Fitting a nanobody to a DUF3263 domain-containing protein

This site on a DUF3263 domain-containing protein poses a problem of mixed chemistry. Its helices present small alanines and larger hydrophobic side chains right beside glutamates and arginines, so a binder must cover the oily surface without stranding charges away from water. All structures and effects on binding here are a model's predictions, plausible guesses that have not been measured.

The target sequence is: MDKSGDSDPNNPTPEHGADSGALSERELAILAFEGHWFKHAGAKEQAIRTELGLSAARYYQVLGAIIDRPAALAHDPMLVKRLLRMREARAHARARRSLGGQSTL

The starting nanobody is: EVQLVESGGGVVQPGGSLRLSCAASGFTVDGKPMYWYRQAAGIERELIATIFVSGSTSYVDSVKGRFTISRDNSENTMYLQMNSLRAEDTGLYYCARFGPGGDLDLYWGQGTLVTVSS

This is the structural model for those sequences.
């Protein structure tokens, strides 16, 4: 019924731009934008809107898909590893908040 | 309509210099980030330089210190100054920017050929 949970690591999902081994030109431009702005986090979301025409939510959706590709890690390993660590830290912090809320019994 | 026209390519000896131009129409060159890409034979297009709306710039390591991206708003033109050219800089050079709609479509010029030969 609900099929969103297919987690076969050897069967990549085909709808989100099949990984042909190389980053597209737009993906390169997005990684360059991220690399430029990571030191300026306070201004970054306004620049996303004014310079890319994207909402913050849409930008991070696009960026998230890029950094999951093996080609992105190969292209800029320091940036991509940093971004993956940040995503992992947010997931752990969210899990702790949910556990803490449940502990009030 | 957004249009970009590159010019200034040519044949140059190693160590030489060229200045590429990207004339824009249908938008201002300072309204969105603008990019230079290059493509050598048999290789995917490589992003080499970016100028952001603020005027800040970024470069890939292979061109840092040798190439300078700039713009002249009065001429509505972006430039790439290329110094200390090497054989591996040979290729087609394209300027690009995102279109107006927030859909991340890149608009391109036709490209200008740079040949660095001994």
């Amino acid at each position: 019924m609900d099929k969103s949970g297919d987690s076969d690591p050897n069967n990549p999902t085909p709808e989100h731009g099949a990984d042909s081994g190389a980053l597209s030109e737009r993906e390169l431009a997005i990684l360059a934008f991220e690399g430029h702005w990571f030191k300026h986090a306070g201004a970054k979301e306004q620049a996303i809107r004014t310079e890319l025409g994207l909402s913050a939510a849409r930008y991070y959706q696009v960026l998230g898909a890029i950094i999951d590709r093996p080609a992105a890690l190969a292209h800029d390993p320091m940036l991509v590893k940093r971004l993956l660590r940040m995503r992992e830290a947010r997931a752990h912090a969210r899990a702790r908040r949910s556990l803490g809320g449940q502990s009030t019994l | 309509e957004v249009q970009l026209v590159e010019s200034g390519g040519g044949v140059v000896q190693p160590g030489g210099s060229l200045r590429l131009s990207c004339a824009a129409s249908g938008f201002t060159v300072d309204g969105k980030p603008m990019y230079w890409y290059r493509q050598a034979a048999g290789i995917e297009r490589e992003l080499i330089a970016t100028i952001f709306v603020s005027g800040s710039t970024s470069y890939v390591d292979s061109v840092k210190g040798r190439f300078t991206i700039s713009r002249d708003n009065s001429e509505n033109t972006m430039y790439l100054q290329m110094n200390s050219l090497r054989a591996e800089d040979t290729g087609l050079y394209y300027c690009a920017r995102f279109g107006p709609g927030g859909d991340l479509d890149l608009y391109w010029g036709q490209g200008t050929l740079v040949t660095v030969s001994s």

Numbering runs sequentially along each chain, without an antibody scheme. At the start, the binder's framework lies against target A22, E25 and L28. Of its three binding loops, CDR1 meets target A29 and E51, CDR2 meets F33, H36 and E51, and CDR3 covers a patch that includes R26, I30, L52 and L54. Each round mutates the template, meaning the best binder design so far.

Q: In round 1, do F52L and S56H make the binder stick better to the target?

A: No, predicted binding is far worse. In the template's CDR2, F52 rests against target F33 and H36, while S56 grazes H36. The variant cannot be placed reliably. Losing the aromatic ring may be the cause, but the two mutations are not separated.

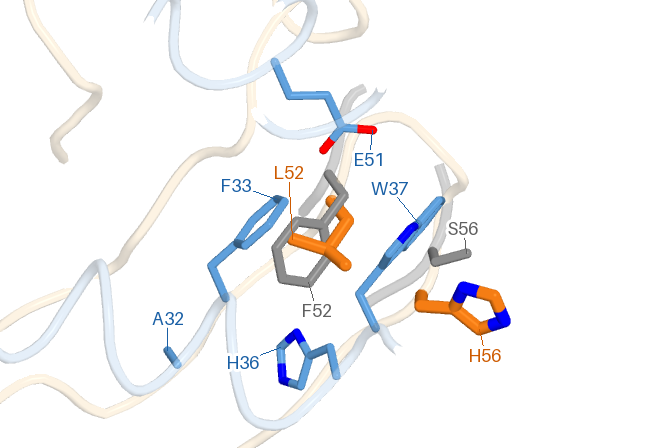
F52L and S56H near target A32, F33, H36, W37 and E51, with old side chains gray, new ones orange and target residues blue. Each close-up shows one of several predicted models, with close polar atoms joined by dashes; a bond that most other predictions lack is treated as absent in the text.

Q: With Y35W and T50R in round 2, is binding tightened or loosened?

A: Greatly loosened, by the look of the model. Binder Y35 in CDR1 covers target A29, and binder T50 in CDR2 just reaches target A32. No trustworthy complex emerges afterwards. Both replacements are larger, so crowding against these alanines is plausible.

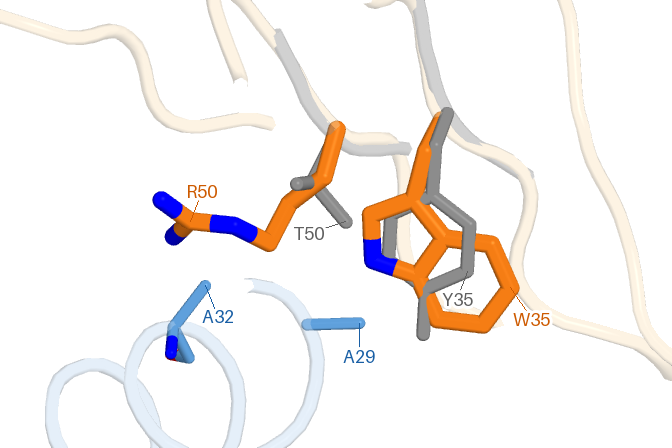
Y35W and T50R laid onto the template's pose, with target A29 and A32.

Q: Is the round 3 variant, P33R with F98L, worth pursuing for binding?

A: No, it is predicted to bind far worse. P33 in CDR1 leans on target E51, and F98 in CDR3 contacts target R26, A29 and L52. Arginine could in principle pair with the glutamate, but the variant has no dependable placement to show it, and either mutation could be responsible.

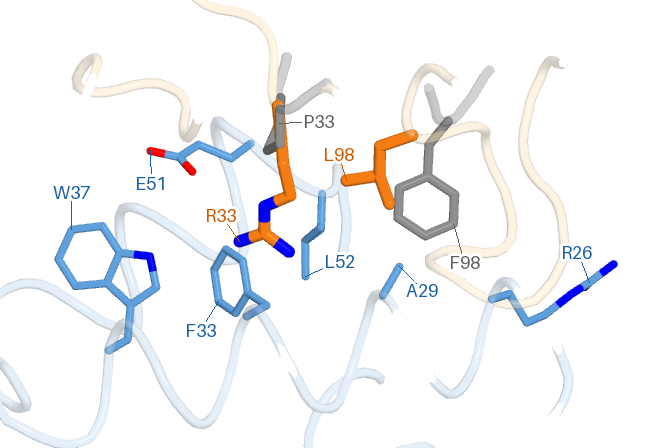
P33R and F98L laid onto the template's pose, with target R26, A29, E51 and L52.

Q: Would S54D, in round 4, give a better binder than the template?

A: Yes, a better binder is predicted, and it becomes the template. In CDR2, S54 has no steady partner, whereas D54 brushes target H36 and W37. Binder S56 also gains a hydrogen bond to target H36, and binder P33 gains contact with target F33. Since the aspartate touches so little, it may help by settling its neighbours.

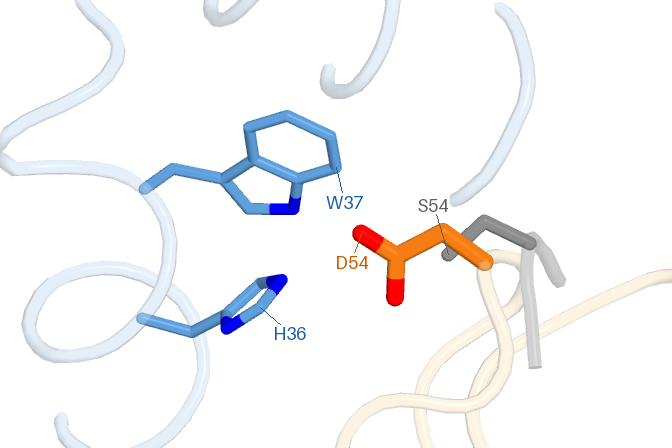
S54D beside target H36 and W37.

Q: What is the net effect of L104A and L106N in round 5?

A: A large net loss in computed binding. In CDR3, L104 nestles against target R26, I30, L54 and V62, but alanine keeps only the backbone hydrogen bond to R26. Binder L106 lies along target E25 and R26, which asparagine hardly reaches. The binder shifts, and its K32 loses a hydrogen bond to the target E51 backbone. Lost hydrophobic packing is the likely cost.

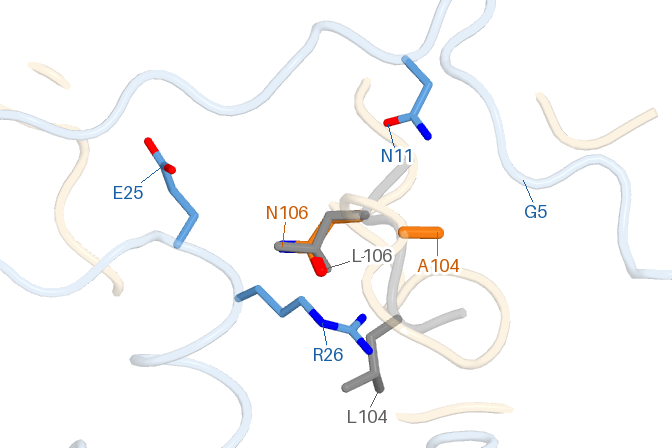
L104A and L106N near target E25 and R26, with the old binder laid onto the new pose.

Q: Should round 6's pair, P33N and L104E, be avoided?

A: Yes, predicted binding drops. The binder adopts a different pose, in which position 33 trades target F33 and E51 for D68 and L84. Position 104 leaves its largely hydrophobic patch and forms salt bridges with target R90 and R94. These contacts belong to another site and apparently do not repay what is lost.

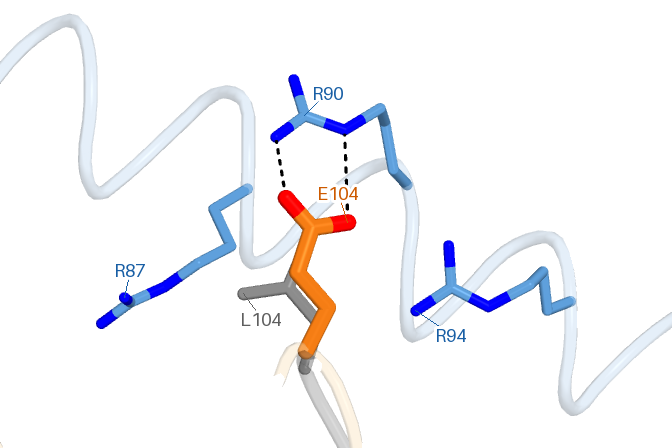
L104E near target R87, R90 and R94, with the old binder laid onto the new pose.

Q: In round 7, do D30S and D54S help the binder hold the target?

A: No, they make modelled binding much worse. Position 30 in CDR1 has no steady contact either way, and serine at binder position 54 grazes only target H36. The binder shifts, losing its K32 bond to target E51 and its L104 contact with target I30. Undoing round 4 probably contributes, though D30S may matter too.

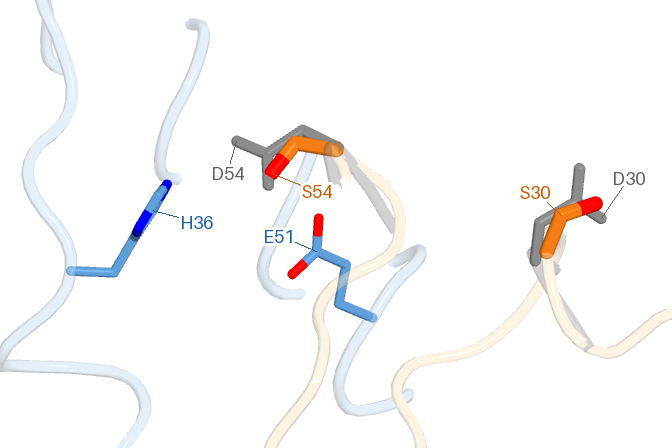
D30S and D54S with target H36 and E51, the old binder laid onto the new pose.

Q: Do Y35F and L106E in round 8 tighten or loosen binding?

A: They loosen it sharply in the prediction, leaving no reliable pose. Binder Y35, over target A29, loses its hydroxyl. Binder L106, against target E25 and R26, becomes an acid, which may be repelled by E25 or be costly to bury. Neither effect is isolated.

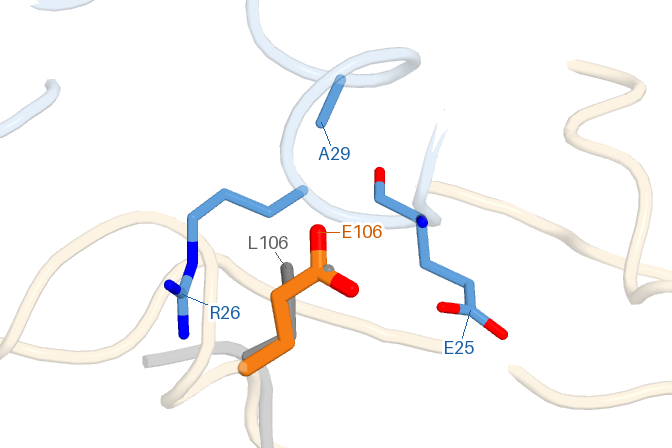
L106E laid onto the template's pose, with target E25, R26 and A29.

Q: Is V53P, in round 9, worth pursuing?

A: Not for binding, which is predicted to be about the same, so the template stays. Both valine and proline at this CDR2 position rest on target E51, although binder P33 loses contact with target F33. A compact nonpolar side chain seems sufficient.

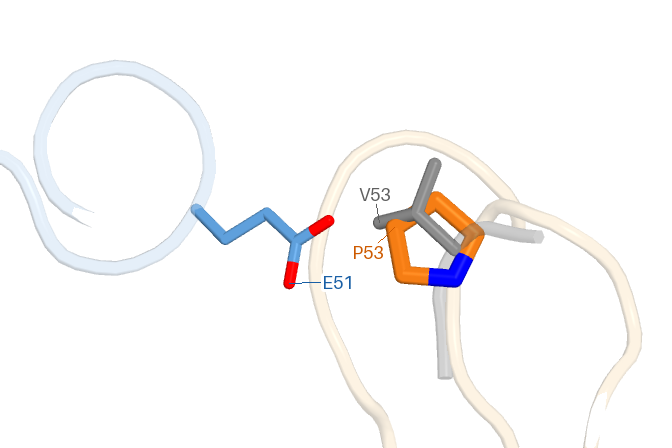
V53P beside target E51.

Q: Would L106I in round 10 yield a better binder?

A: No, a far worse one is predicted. Binder L106 fits against target E25 and R26, yet with its isomer the model finds no convincing complex. Isoleucine is similarly hydrophobic but branches closer to the backbone, which suggests that shape matters here.

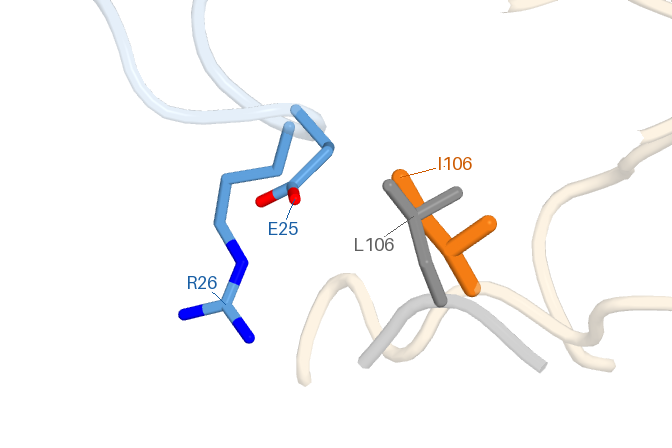
L106I beside target E25 and R26.

Q: What is the net effect when round 11 introduces T50I and S56G?

A: A net gain in predicted binding, and both mutations join the template. Binder T50 only skims target A32, whereas isoleucine sits firmly on it. Glycine gives up binder S56's hydrogen bond to target H36, while binder D54 now presses against target W37. Better nonpolar cover of the alanine is a reasonable explanation, but a more flexible CDR2 could also contribute.

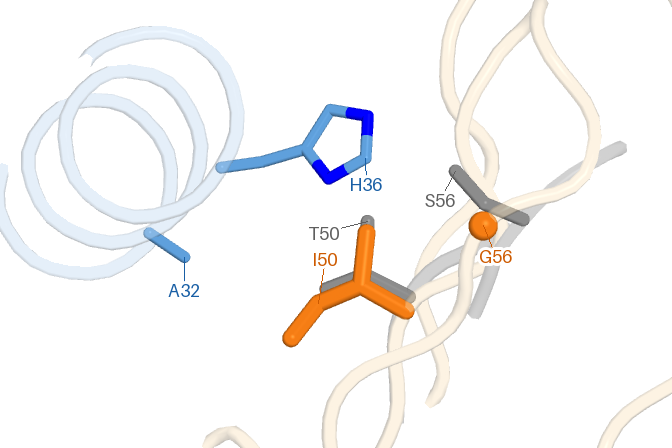
T50I and S56G beside target A32 and H36.

Q: Should V53N, in round 12, be avoided?

A: Yes, computed binding drops steeply. Asparagine keeps valine's contact with target E51 and even adds a hydrogen bond. Binder P33 loses target F33, but that also happens with the neutral V53P. More likely, the new bond fails to repay the cost of stripping water from a polar amide.

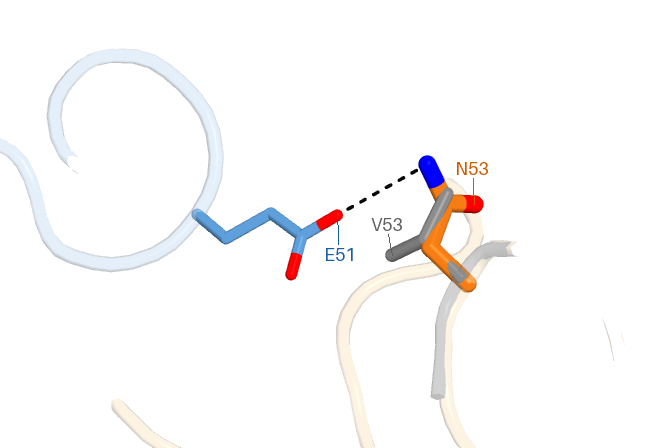
V53N beside target E51.

Q: In round 13, do G31T and F52N make the binder stick better?

A: No, expected binding is far worse, and the variant's placement is uncertain. G31 in CDR1 only brushes target E51, while binder F52 now lies on target A32 and H36. As in round 1, suspicion falls on losing the ring, though this pair alone cannot establish that.

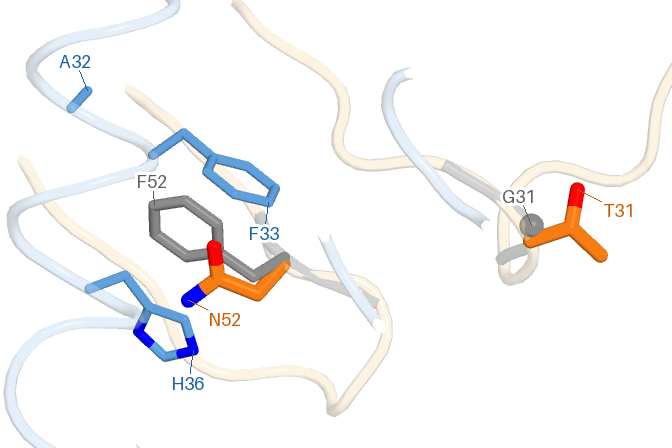
G31T and F52N laid onto the template's pose, with target A32, F33 and H36.

Q: With G31T and D103N in round 14, is binding tightened or loosened?

A: Tightened, according to the model, and both are carried forward. Binder T31, like glycine, scarcely meets target E51. In CDR3, D103 only grazes target R26, whereas N103 hydrogen bonds to R26 through its backbone and also bonds to target R58. The pose shifts, adding a bond from the binder G102 backbone to R58, while binder P33 leaves target E51 and binder L104 leaves target R26. The new bonds point to D103N without isolating it. G31T is evidently tolerable here, strengthening the case against F52N.

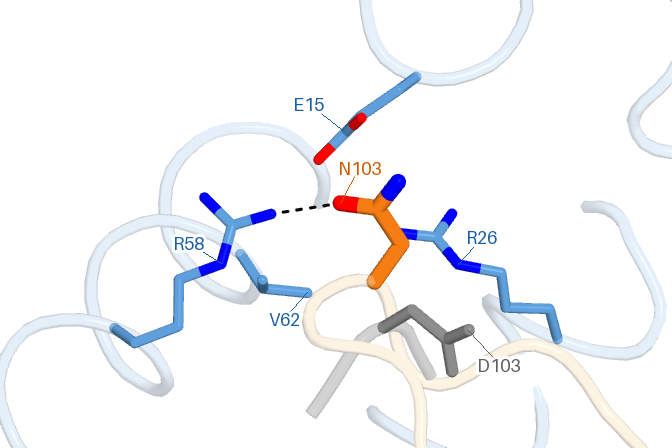
D103N near target R26, R58 and V62, with the old binder laid onto the new pose.

Q: Is the round 15 variant, F98Y with L106D, worth taking further?

A: No, it is modelled as binding far worse, with no credible pose. Binder F98 sits among target A29, I30 and L52, a nonpolar setting that may not suit a hydroxyl. Binder L106 again gives way to an acid beside target E25. Either could explain the loss.

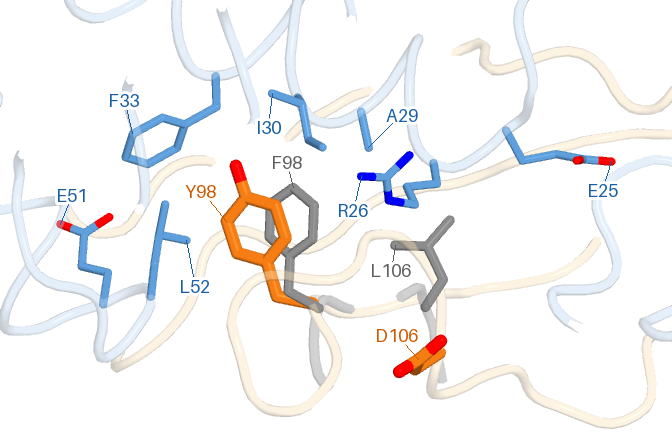
F98Y and L106D laid onto the template's pose, with target E25, R26, A29, I30 and L52.

Q: Would choosing D54M in round 16 give a better binder?

A: No, the prediction is a much worse binder. By now binder D54 hydrogen bonds to target H36 and rests on W37, and the methionine variant cannot be positioned with confidence. Together with the serine results, this suggests that a short carboxylate suits the spot beside the histidine.

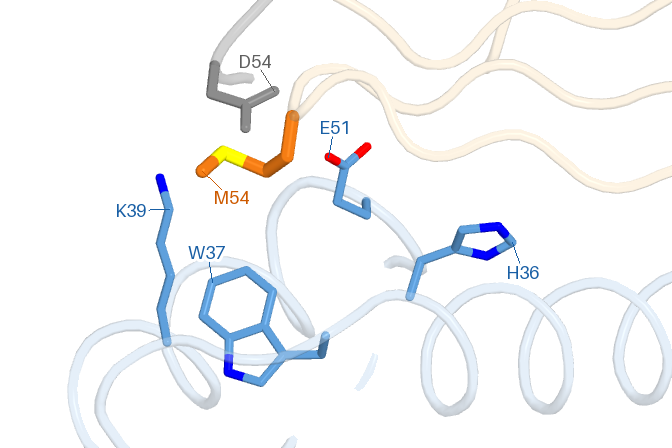
D54M with target H36, W37, K39 and E51.

Q: What is the net effect of Y35N in round 17?

A: A large net loss in predicted binding. Binder Y35 both covers target A29 and hydrogen bonds to its backbone, while asparagine hardly reaches it. The binder shifts, picking up contacts with target T50, E51 and F33 but losing hydrogen bonds to R58 and the E51 backbone. Tyrosine's reach probably helps hold the whole pose.

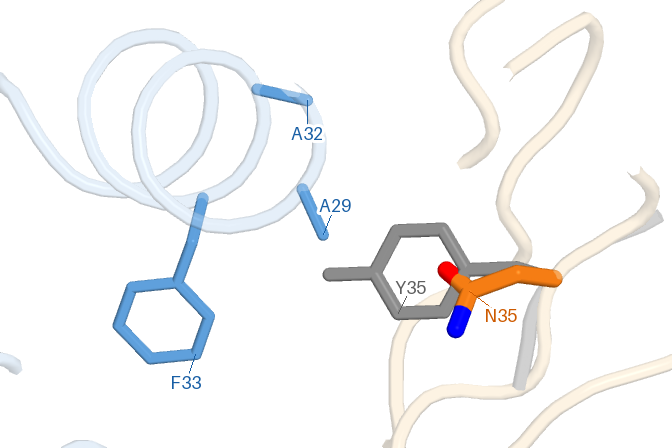
Y35N beside target A29, A32 and F33.

Q: Should D105S, in round 18, be avoided?

A: Not necessarily, since it is predicted to be about neutral, and the template stays. D105 in CDR3 forms a salt bridge with target R26 in the starting design but now only grazes it, as does serine. The pose shifts, and binder N103 trades its bond to target R58 for another to R26, perhaps an even exchange.

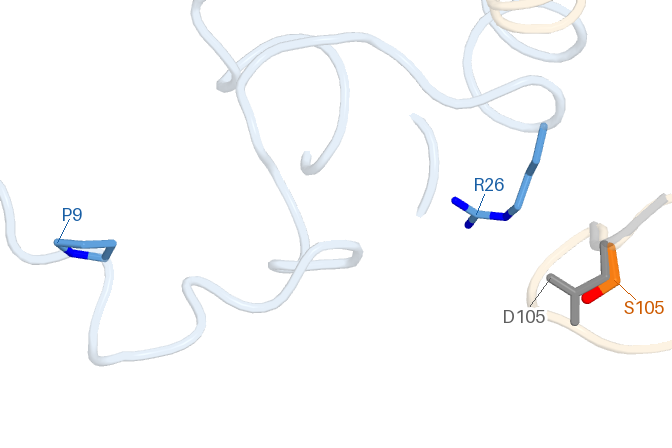
D105S with target P9 and R26.

The best design overall is the one from round 14. It carries G31T, T50I, S54D, S56G and D103N, has a confidently modelled interface, and is predicted to bind far better than the start.

Its sequence is: EVQLVESGGGVVQPGGSLRLSCAASGFTVDTKPMYWYRQAAGIERELIAIIFVDGGTSYVDSVKGRFTISRDNSENTMYLQMNSLRAEDTGLYYCARFGPGGNLDLYWGQGTLVTVSS

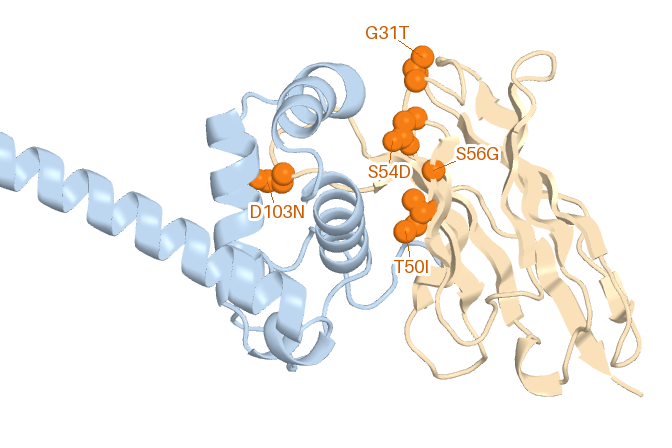
The final complex, with the target pale blue, the binder pale orange and side chains that differ from the start as orange spheres.

For this target, the predictions favor an aromatic and hydrophobic core: binder Y35 on target A29, binder I50 and F52 around target A32, and binder F98 and L104 over target I30 and L52. Against target E25 and R26 they favor leucine at binder position 106, even over isoleucine. Single mutations support Y35 and L106, while the rest of this core is inferred from pairs. Framework Y37, R45, L47 and W108 contact target E25 or L28 but are untested.

At the rim, the predictions favor binder D54 beside target H36 and W37, a compact nonpolar residue at binder position 53, and probably binder N103 facing the target's arginines. Binder position 105 tolerates serine, and G56 and T31 arrive in improving pairs. The predictions argue against shrinking the core side chains or making them polar or charged, and against assuming that an added hydrogen bond or salt bridge is a gain in itself.